Interviewer: The target is a carrier domain-containing protein from Streptosporangium: MTEPLAIGIAGMISTACEGRLTPEEILGSDISLSALGVTSLAVLRLIDAVEERFDVLLDLGGSAAYLDSFPLLVGHVDATLASRVVVVEIARSR

The starting design is an antibody Fv: VH: EVKLEESGGGLVQPGGSMKLSCVASGFTSKRYWMNWVRQSPEKGLEWVAEIGISTYSEVTYYAESVKGRFTISSDKSKRSVYLQMNNLRAEDTGIYFCSLNVRFLKYWGQGTLVTVSS VL: QAVVTQESALTTSPGETVTLTCRSSTGAIAAFNFANWVQEKPDHLFTGLIGGTILRLPGVPARFSGSLIGDKAALTITGAQTDDEAIYFCALNLDGSWVFGGGTKLTVL

Folding the sequences together gives this model.
């Protein structure tokens, strides 16, 4: 699940950049998205795509440092989705 | 058309408590942010608190000056947000606005006055 | 505590282009600081103009644009109109908080 999620998010970043970065370049990189040349507009497109695809809330008003880091962004989405699974399991055990 | 209405302001003594309400209508987004921002002659505009609302969660953030004293909360069914203010100080005096955006500070209410005075 | 600095006042004329700037005490404004521009008209009438540094918000006239210029966020009004006379606030997300500037009073003569 984590590998498909990372590949999916890398694809969304590539699309948000209009193909200027490939998913392979993003998956293979250990530098920040801003250092890779991801612009403010691309970040806004990415946020919209991720929030819509996964029905998650990406905070623009809190600490936004994770948005500049591909692994932190993937981890944030993964953790949010995992917390939903835990809630469903608790409700069923009743 | 998005419409915001704040209520609950008034006069309160230092150390007192007050609860503000904001009702938002005219939008259909299932993910949105509500903010409380206050304005005073001495400090200008000052962000107070933020709540992010989604299907599965709420995320809250507070200005350092109000942490531990103020609590932001919501009632999603009423599209309402509340600000519970405790241990009020003179420095909390101001006009309190709620602001709504899907992502940014687009829509603002007309404000509700809070006066903290002995 | 971070401070957001704006020009206190600017004067322009109808039809002119004017640029308001916004600077952070913490350093250069980056793409992920998400500058917002908010307009205040008399009787505390607030409306958001720009979000995410560059995104013109719904219903905002095309003459308003946001950008980064060097280390600063900027609001440009291309072809100013007399009803653009207002106070313009910059808000930055810094250290997990929204920090407002002191506002720029724009006069259009």
């Amino acid at each position: 699940m984590t590998e498909p999620l990372a590949i999916g998010i890398a694809g969304m970043i590539s699309t948000a950049c209009e193909g200027r970065l490939t998913p392979e370049e993003i998956l293979g990189s250990d530098i920040s998205l801003s250092a890779l040349g991801v612009t403010s507009l691309a970040v806004l497109r990415l946020i919209d795509a991720v929030e819509e695809r996964f029905d998650v809330l990406l905070d623009l008003g809190g600490s936004a440092a994770y948005l500049d880091s591909f692994p932190l962004l993937v981890g944030h989405v993964d953790a949010t989705l995992a917390s939903r699974v835990v809630v469903v399991e608790i409700a069923r055990s009743r | 058309e998005v419409k915001l209405e704040e209520s609950g302001g008034g006069l309160v003594q230092p150390g007192g408590s007050m609860k503000l309400s904001c009702v938002a209508s005219g939008f259909t987004s299932k993910r949105y942010w509500m903010n409380w921002v206050r304005q005073s002659p001495e400090k200008g505009l000052e962000w107070v608190a933020e709540i992010g609302i989604s299907t599965y969660s709420e995320v809250t953030y507070y200005a350092e000056s109000v942490k531990g004293r103020f609590t932001i909360s919501s009632d999603k069914s009423k599209r309402s947000v509340y600000l519970q203010m405790n241990n009020l100080r003179a420095e909390d005096t101001g006009i309190y606005f709620c602001s709504l955006n899907v992502r940014f500070l687009k829509y603002w209410g007309q404000g509700t006055l809070v006066t903290v005075s002995s | 505590q971070a401070v957001v600095t704006q020009e206190s006042a600017l004067t322009t004329s109808p039809g002119e282009t004017v640029t308001l700037t916004c600077r952070s005490s913490t350093g250069a404004i980056a793409a992920f600081n998400f500058a917002n521009w908010v307009q205040e008209k008399p009787d505390h009438l607030f409306t958001g103009l720009i979000g995410g540094t560059i995104l013109r918000l719904p219903g905002v006239p095309a003459r308003f644009s946001g950008s980064l210029i060097g280390d600063k966020a900027a609001l440009t009004i291309t072809g100013a109109q007399t009803d653009d006379e207002a106070i313009y606030f910059c808000a930055l997300n810094l250290d997990g908080s929204w920090v407002f500037g002191g506002g720029t009073k724009l006069t259009v003569l």

How does it sit?

Designer: The heavy chain covers the target's loop from Asp55 to Ala64, with heavy Arg31 and Arg103 reaching nearby acidic residues. Heavy Phe104 and light Phe34 meet a hydrophobic patch around target Leu44 and Leu60. Numbering runs sequentially along each chain, without an antibody scheme. All structures and binding changes here are computed, with none measured.

Interviewer: The first trial is light F32K, in CDR-L1, where the phenylalanine rests on target Leu67 and Asp68. Can I order it without worrying about losing binding?

Designer: Yes, predicted binding holds about steady, though the starting design stays. Lysine touches target Ala64 instead, while heavy Tyr61 and light Asn93 lose contacts with the target loop. Its long carbon chain may partly stand in for the ring.

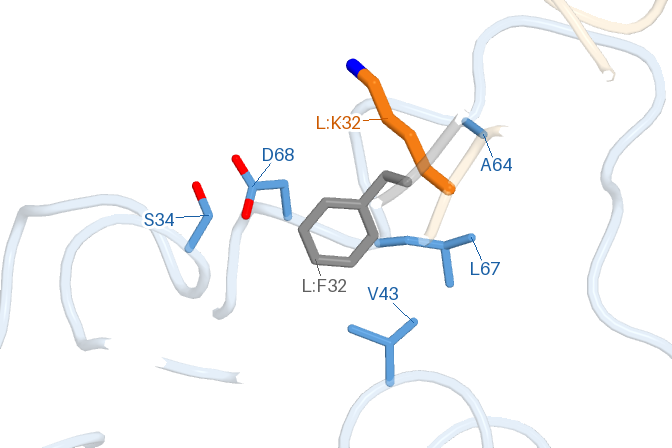
Light F32K beside target Ala64, Leu67 and Asp68, with the old side chain gray, the new one orange and target residues blue. In every panel, a dashed line is a polar contact in that particular model; some don't hold up in repeat predictions, and the text doesn't count them.

Interviewer: Heavy Arg31, in CDR-H1, lies against target Glu51 and Leu57 and forms salt bridges with Glu52 and Asp55. Is R31Y a tighter or looser binder?

Designer: Far looser, by prediction, and no reliable pose emerges. Tyrosine has no positive charge to offer this acidic cluster, which probably removes an anchor.

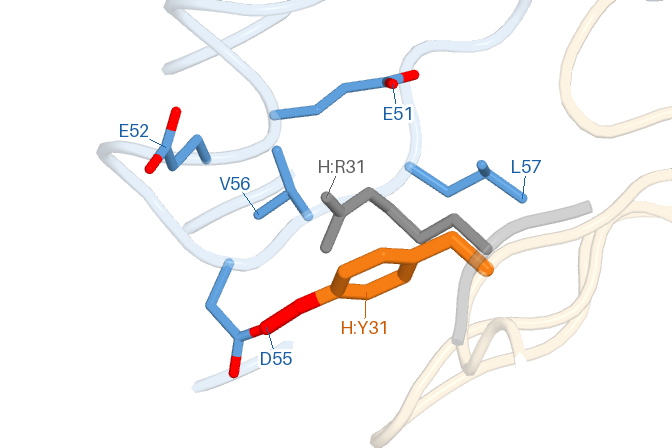
Heavy R31Y with target Glu51, Glu52, Asp55 and Leu57.

Interviewer: Heavy Leu105, in CDR-H3, has no consistent contact with the target. Could L105K tighten the hold?

Designer: Yes, the predicted hold is tighter, making this the best design so far. Lysine makes no consistent contact either, but heavy Trp33 now reaches target Leu60 and Gly61. The effect seems indirect, perhaps through loop shape or attraction to an acidic target.

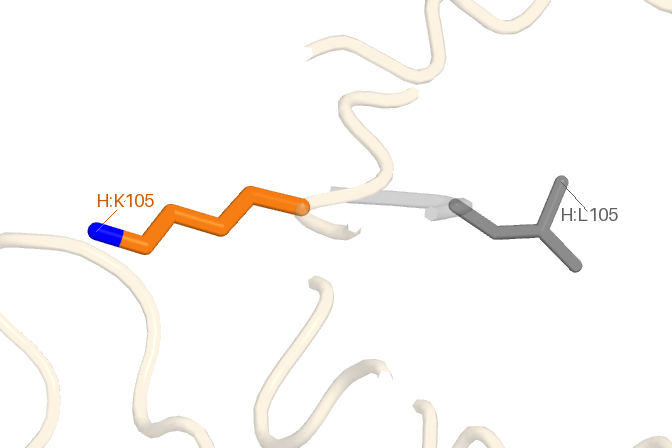
Heavy L105K, with the old binder laid onto the new pose and no target residue near enough to draw.

Interviewer: Heavy Phe104 and light Phe34 both touch target Leu44 and Ile47, the latter also Leu60, Ala64 and Leu67. Should binding survive heavy F104P with light F34I?

Designer: No, it is expected to drop sharply, and the complex has no dependable pose. Removing both rings probably leaves the hydrophobic patch poorly covered, and proline may distort CDR-H3. I can't separate their effects.

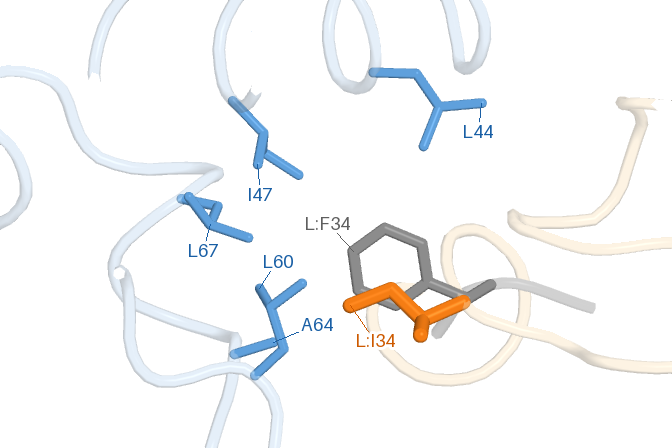
Light F34I with target Leu44, Ile47, Leu60 and Leu67.

Interviewer: Heavy Ile53, in CDR-H2, only grazes target Leu57. Against the best design so far, is I53T tighter or looser?

Designer: Neither: predicted affinity is about the same, and isoleucine stays. Threonine grazes Leu57 too, so this marginal contact seems to tolerate a smaller, more polar side chain.

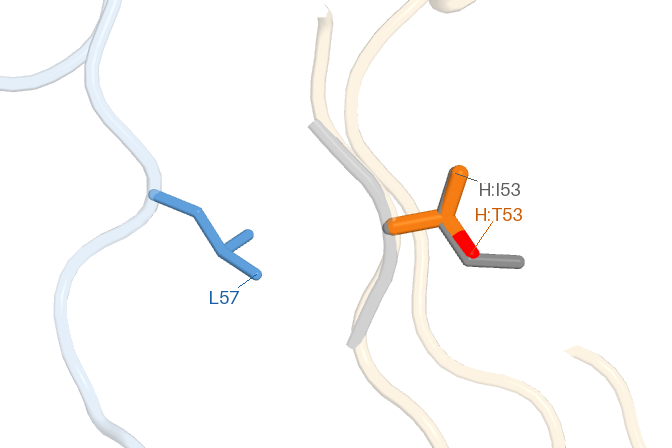
Heavy I53T beside target Leu57.

Interviewer: Heavy Gly52 brushes target Leu57, and light Leu55, in CDR-L2, sits against target Leu44. Could heavy G52F with light L55I strengthen the grip?

Designer: No, the modelled grip is far weaker, with no trustworthy pose. A ring may not fit where glycine sits, or isoleucine's earlier branch may spoil the fit against Leu44. Either could be responsible.

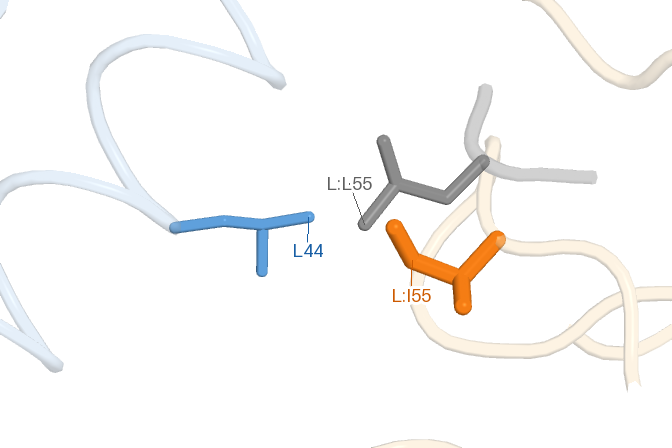
Light L55I beside target Leu44.

Interviewer: Light Ile54 contacts target Leu41 and Leu44, while light Gly96, in CDR-L3, skims target Gly61 through Ser63. Can I order I54V with G96D and expect to keep binding?

Designer: Yes, predicted binding improves, and both carry forward. Valine settles against target Ser40 and Leu41, aspartate meets Gly62, and heavy Tyr61 gains a hydrogen bond to the Gly62 backbone. The loop may be better seated, though neither substitution can take sole credit.

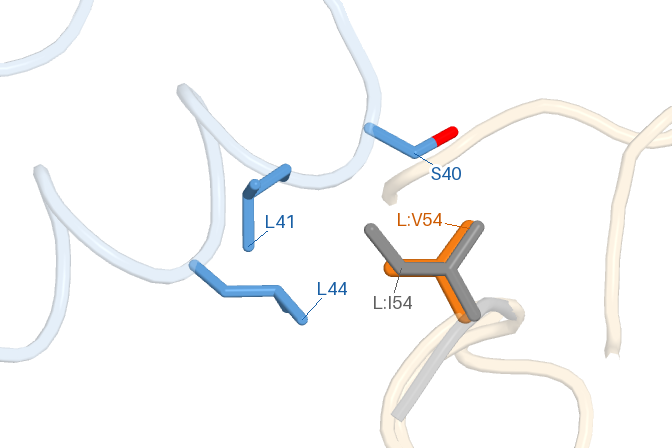
Light I54V with target Ser40, Leu41 and Leu44.

Interviewer: Back to the rings on target Leu44 and Ile47. Is heavy F104Y with light F34V tighter or looser?

Designer: Looser, in the prediction. Tyrosine keeps both contacts and adds target Leu60, but valine retains only Leu60 of light Phe34's broad patch. Heavy Trp33 also slips off target Leu60 and Gly61. Valine's short reach is a plausible cause, although the tyrosine may contribute.

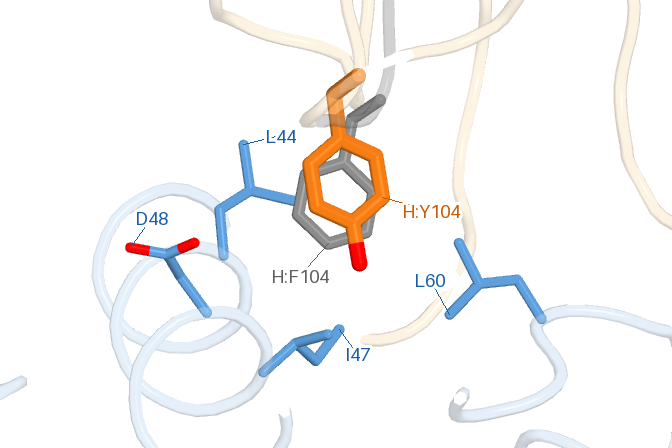
Heavy F104Y with target Leu44, Ile47, Asp48 and Leu60.

Interviewer: Heavy Tyr56, in CDR-H2, leans on target Asp55, Arg84 and Val88, while light Ala30 has no lasting contact. Could heavy Y56P with light A30M give a tighter hold?

Designer: Yes, the computed hold is tighter, and this becomes the best design so far. Proline makes no lasting contact, methionine just brushes target Ser34 and Asp68, and light Thr53 gains target Ser40. Heavy Thr55 and light Asn93 lose hydrogen bonds, so the contacts hardly explain the gain. Proline might stiffen its loop.

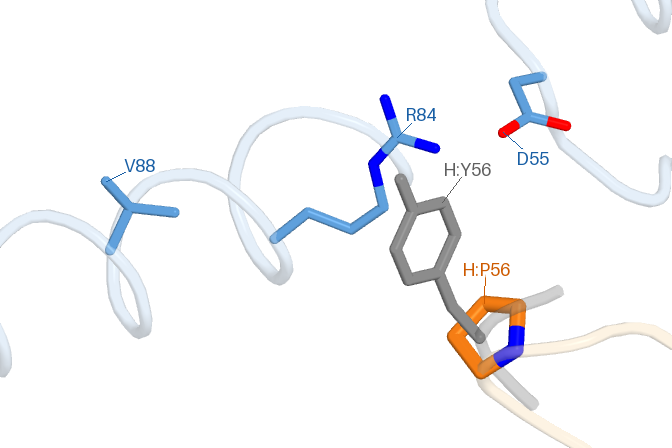
Heavy Y56P with target Asp55, Arg84 and Val88.

Interviewer: Light Asp96 now only skims target Gly61 through Ser63. Should binding hold up with D96F?

Designer: No, it is predicted to drop. The ring lies against target Gly62 and Ser63, and light Asn93 regains its hydrogen bond to the target Leu60 backbone, but light Thr53 leaves target Ser40. This small, polar stretch probably offers a large hydrophobic group little burial.

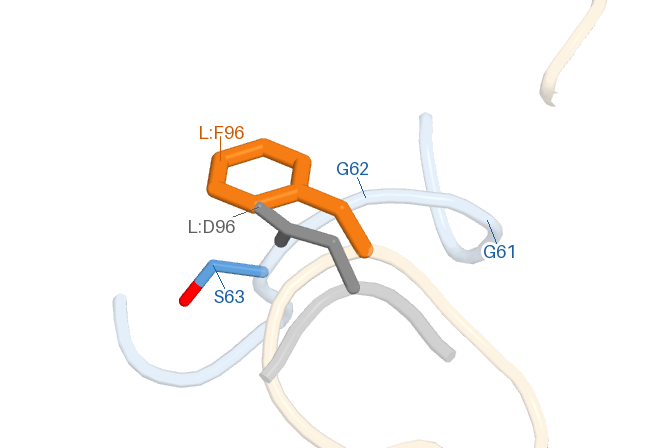
Light D96F with target Gly61, Gly62 and Ser63.

Interviewer: Light Gly52 sits just within reach of target Leu44, and light Asn93 lightly touches target Leu60 through Gly62. Is G52E with N93K tighter or looser?

Designer: The prediction is looser. Glutamate presses on Leu44, and lysine contacts Gly61 and hydrogen bonds to its backbone. Putting a charge against leucine could cost more than that bond returns, but the pair leaves the cause open.

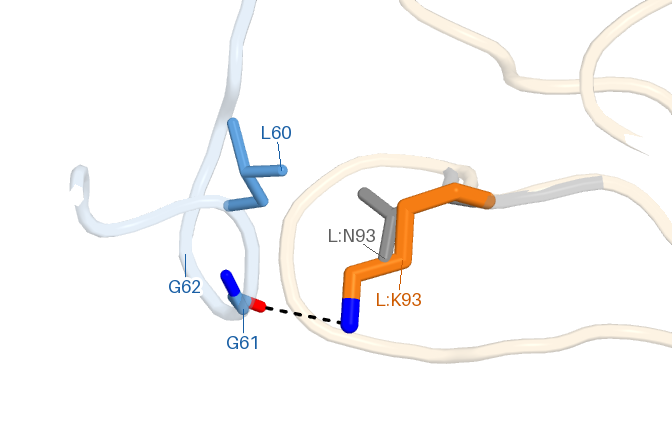
Light N93K with target Leu60, Gly61 and Gly62.

Interviewer: Heavy Glu50 grazes target Gly61, and heavy Phe104 covers target Leu44 and Ile47. Could E50R with F104I firm up the hold?

Designer: No, the predicted hold is much looser. Arginine gains a salt bridge to target Asp59 and a hydrogen bond to the Gly61 backbone, and isoleucine touches Leu44, Ile47 and Leu60. Yet heavy Trp33 loses target Leu60 and Gly61, and heavy Arg31 loses target Glu51. The new contacts may come at the expense of a better arrangement.

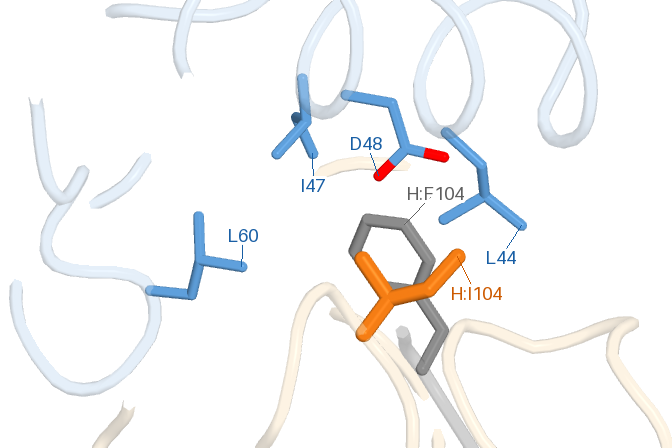
Heavy F104I with target Leu44, Ile47, Asp48 and Leu60.

Interviewer: Light Phe32 now spans target Ala64, Ala65, Leu67 and Asp68. Can I order F32G and count on keeping binding?

Designer: No, predicted binding falls steeply. Glycine scarcely reaches the target, heavy Lys30 loses a salt bridge to target Asp55, and light Asp96 moves near the like-charged target Asp59. Since lysine is tolerated here in the starting design, the need may be for a substantial side chain, not necessarily a ring.

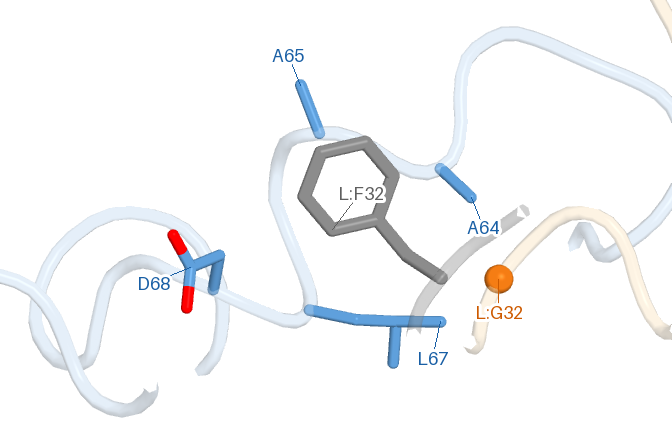
Light F32G with target Ala64, Ala65, Leu67 and Asp68.

Interviewer: Take that same light Phe32, along with heavy Phe104 on target Leu44 and Ile47. Is heavy F104S with light F32L tighter or looser?

Designer: Much looser, as modelled, and without a credible pose. I suspect that small, polar serine leaves the hydrophobic patch uncovered, but the leucine's share is unknown.

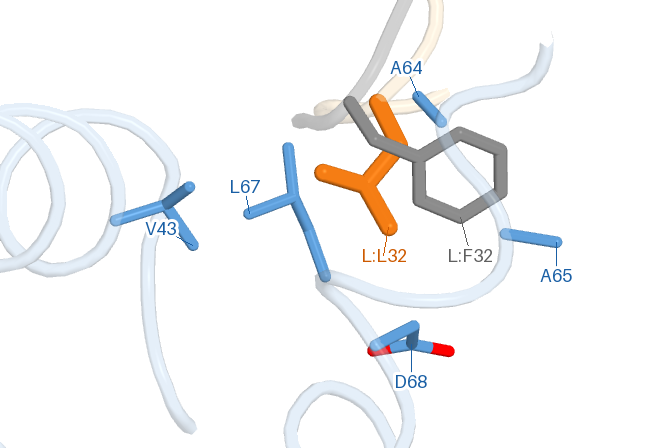
Light F32L with target Ala64, Ala65, Leu67 and Asp68.

Interviewer: Heavy Trp33 lies along target Leu57 and Asp59 through Gly61, and light Thr53 touches target Ser40. Could heavy W33F with light T53A improve the grip?

Designer: No, the expected grip is far weaker. Phenylalanine keeps only Leu57 and Leu60, and alanine lets go of Ser40. Heavy Tyr61 loses its packing on target Asp59 and its bond to Gly62. The smaller ring may support the loop less well, though alanine could also matter.

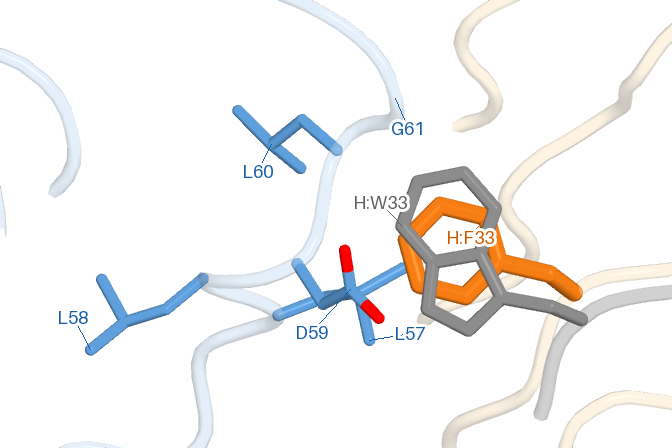
Heavy W33F with target Leu57, Asp59, Leu60 and Gly61.

Interviewer: With heavy Trp33 on that loop and heavy Ile53 grazing target Leu57, should binding withstand W33Y plus I53L?

Designer: No, a large drop is predicted. Tyrosine touches target Leu57 and hydrogen bonds to the Leu58 backbone, while the new leucine still only grazes Leu57. Heavy Tyr61 loses the same contacts as before. Both trials point toward tryptophan's broad ring, although neither changes it alone.

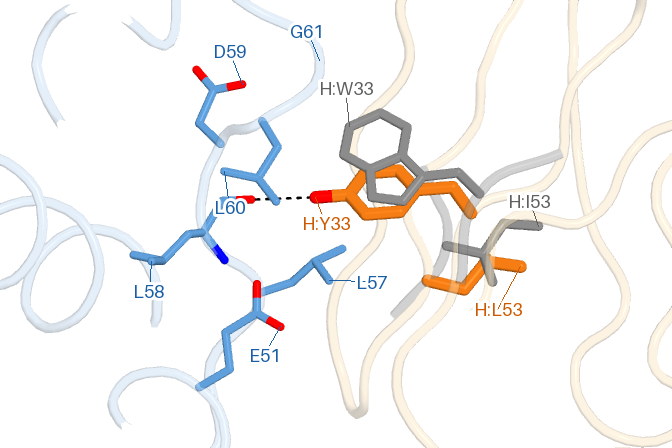
Heavy W33Y and I53L with target Leu57 through Gly61.

Interviewer: Light Gly52 has only marginal contact with target Leu44. Is G52V tighter or looser than the best design so far?

Designer: Far looser, by prediction. Valine meets Leu44, but light Phe34 loses it, light Thr53 loses target Ser40, and heavy Tyr61 loses its bond to target Gly62. A side chain here probably crowds out its neighbors, which also fits the glutamate trial.

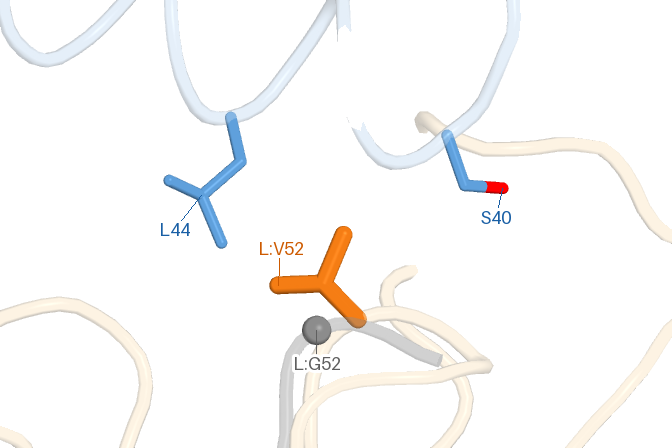
Light G52V with target Ser40 and Leu44.

Interviewer: Which design comes out best overall?

Designer: The one carrying heavy Y56P and L105K with light A30M, I54V and G96D. It is predicted to bind far better than the start, with a confidently modelled interface.

Its sequences are: VH: EVKLEESGGGLVQPGGSMKLSCVASGFTSKRYWMNWVRQSPEKGLEWVAEIGISTPSEVTYYAESVKGRFTISSDKSKRSVYLQMNNLRAEDTGIYFCSLNVRFKKYWGQGTLVTVSS VL: QAVVTQESALTTSPGETVTLTCRSSTGAIMAFNFANWVQEKPDHLFTGLIGGTVLRLPGVPARFSGSLIGDKAALTITGAQTDDEAIYFCALNLDDSWVFGGGTKLTVL

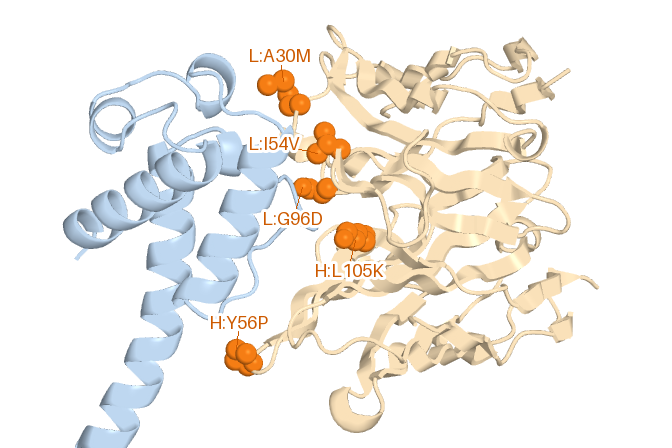
The final complex, with the target pale blue, the binder pale orange and side chains that differ from the start as orange spheres.

Interviewer: What does this target want from a binder?

Designer: The predictions favor positive charge facing its acidic residues: heavy Arg31 at Glu52 and Asp55, supported by heavy Lys30 at Asp55 and heavy Arg103 at Asp48. They favor large hydrophobic rings, heavy Phe104 and light Phe34, over target Leu44 and Ile47, and a substantial side chain at light position 32 against the helix bearing target Leu67. The target loop from Leu57 to Gly62 appears best held by heavy Trp33's broad ring and heavy Tyr61's hydrogen bonds.

The predicted gains come from changes around that core, including lysine at heavy position 105, which has no steady target contact. The predictions argue against shrinking the central rings, removing heavy Arg31's charge, filling the space at light Gly52 or putting a bulky ring at light position 96. A new contact is also worth avoiding when it displaces those already holding the interface together.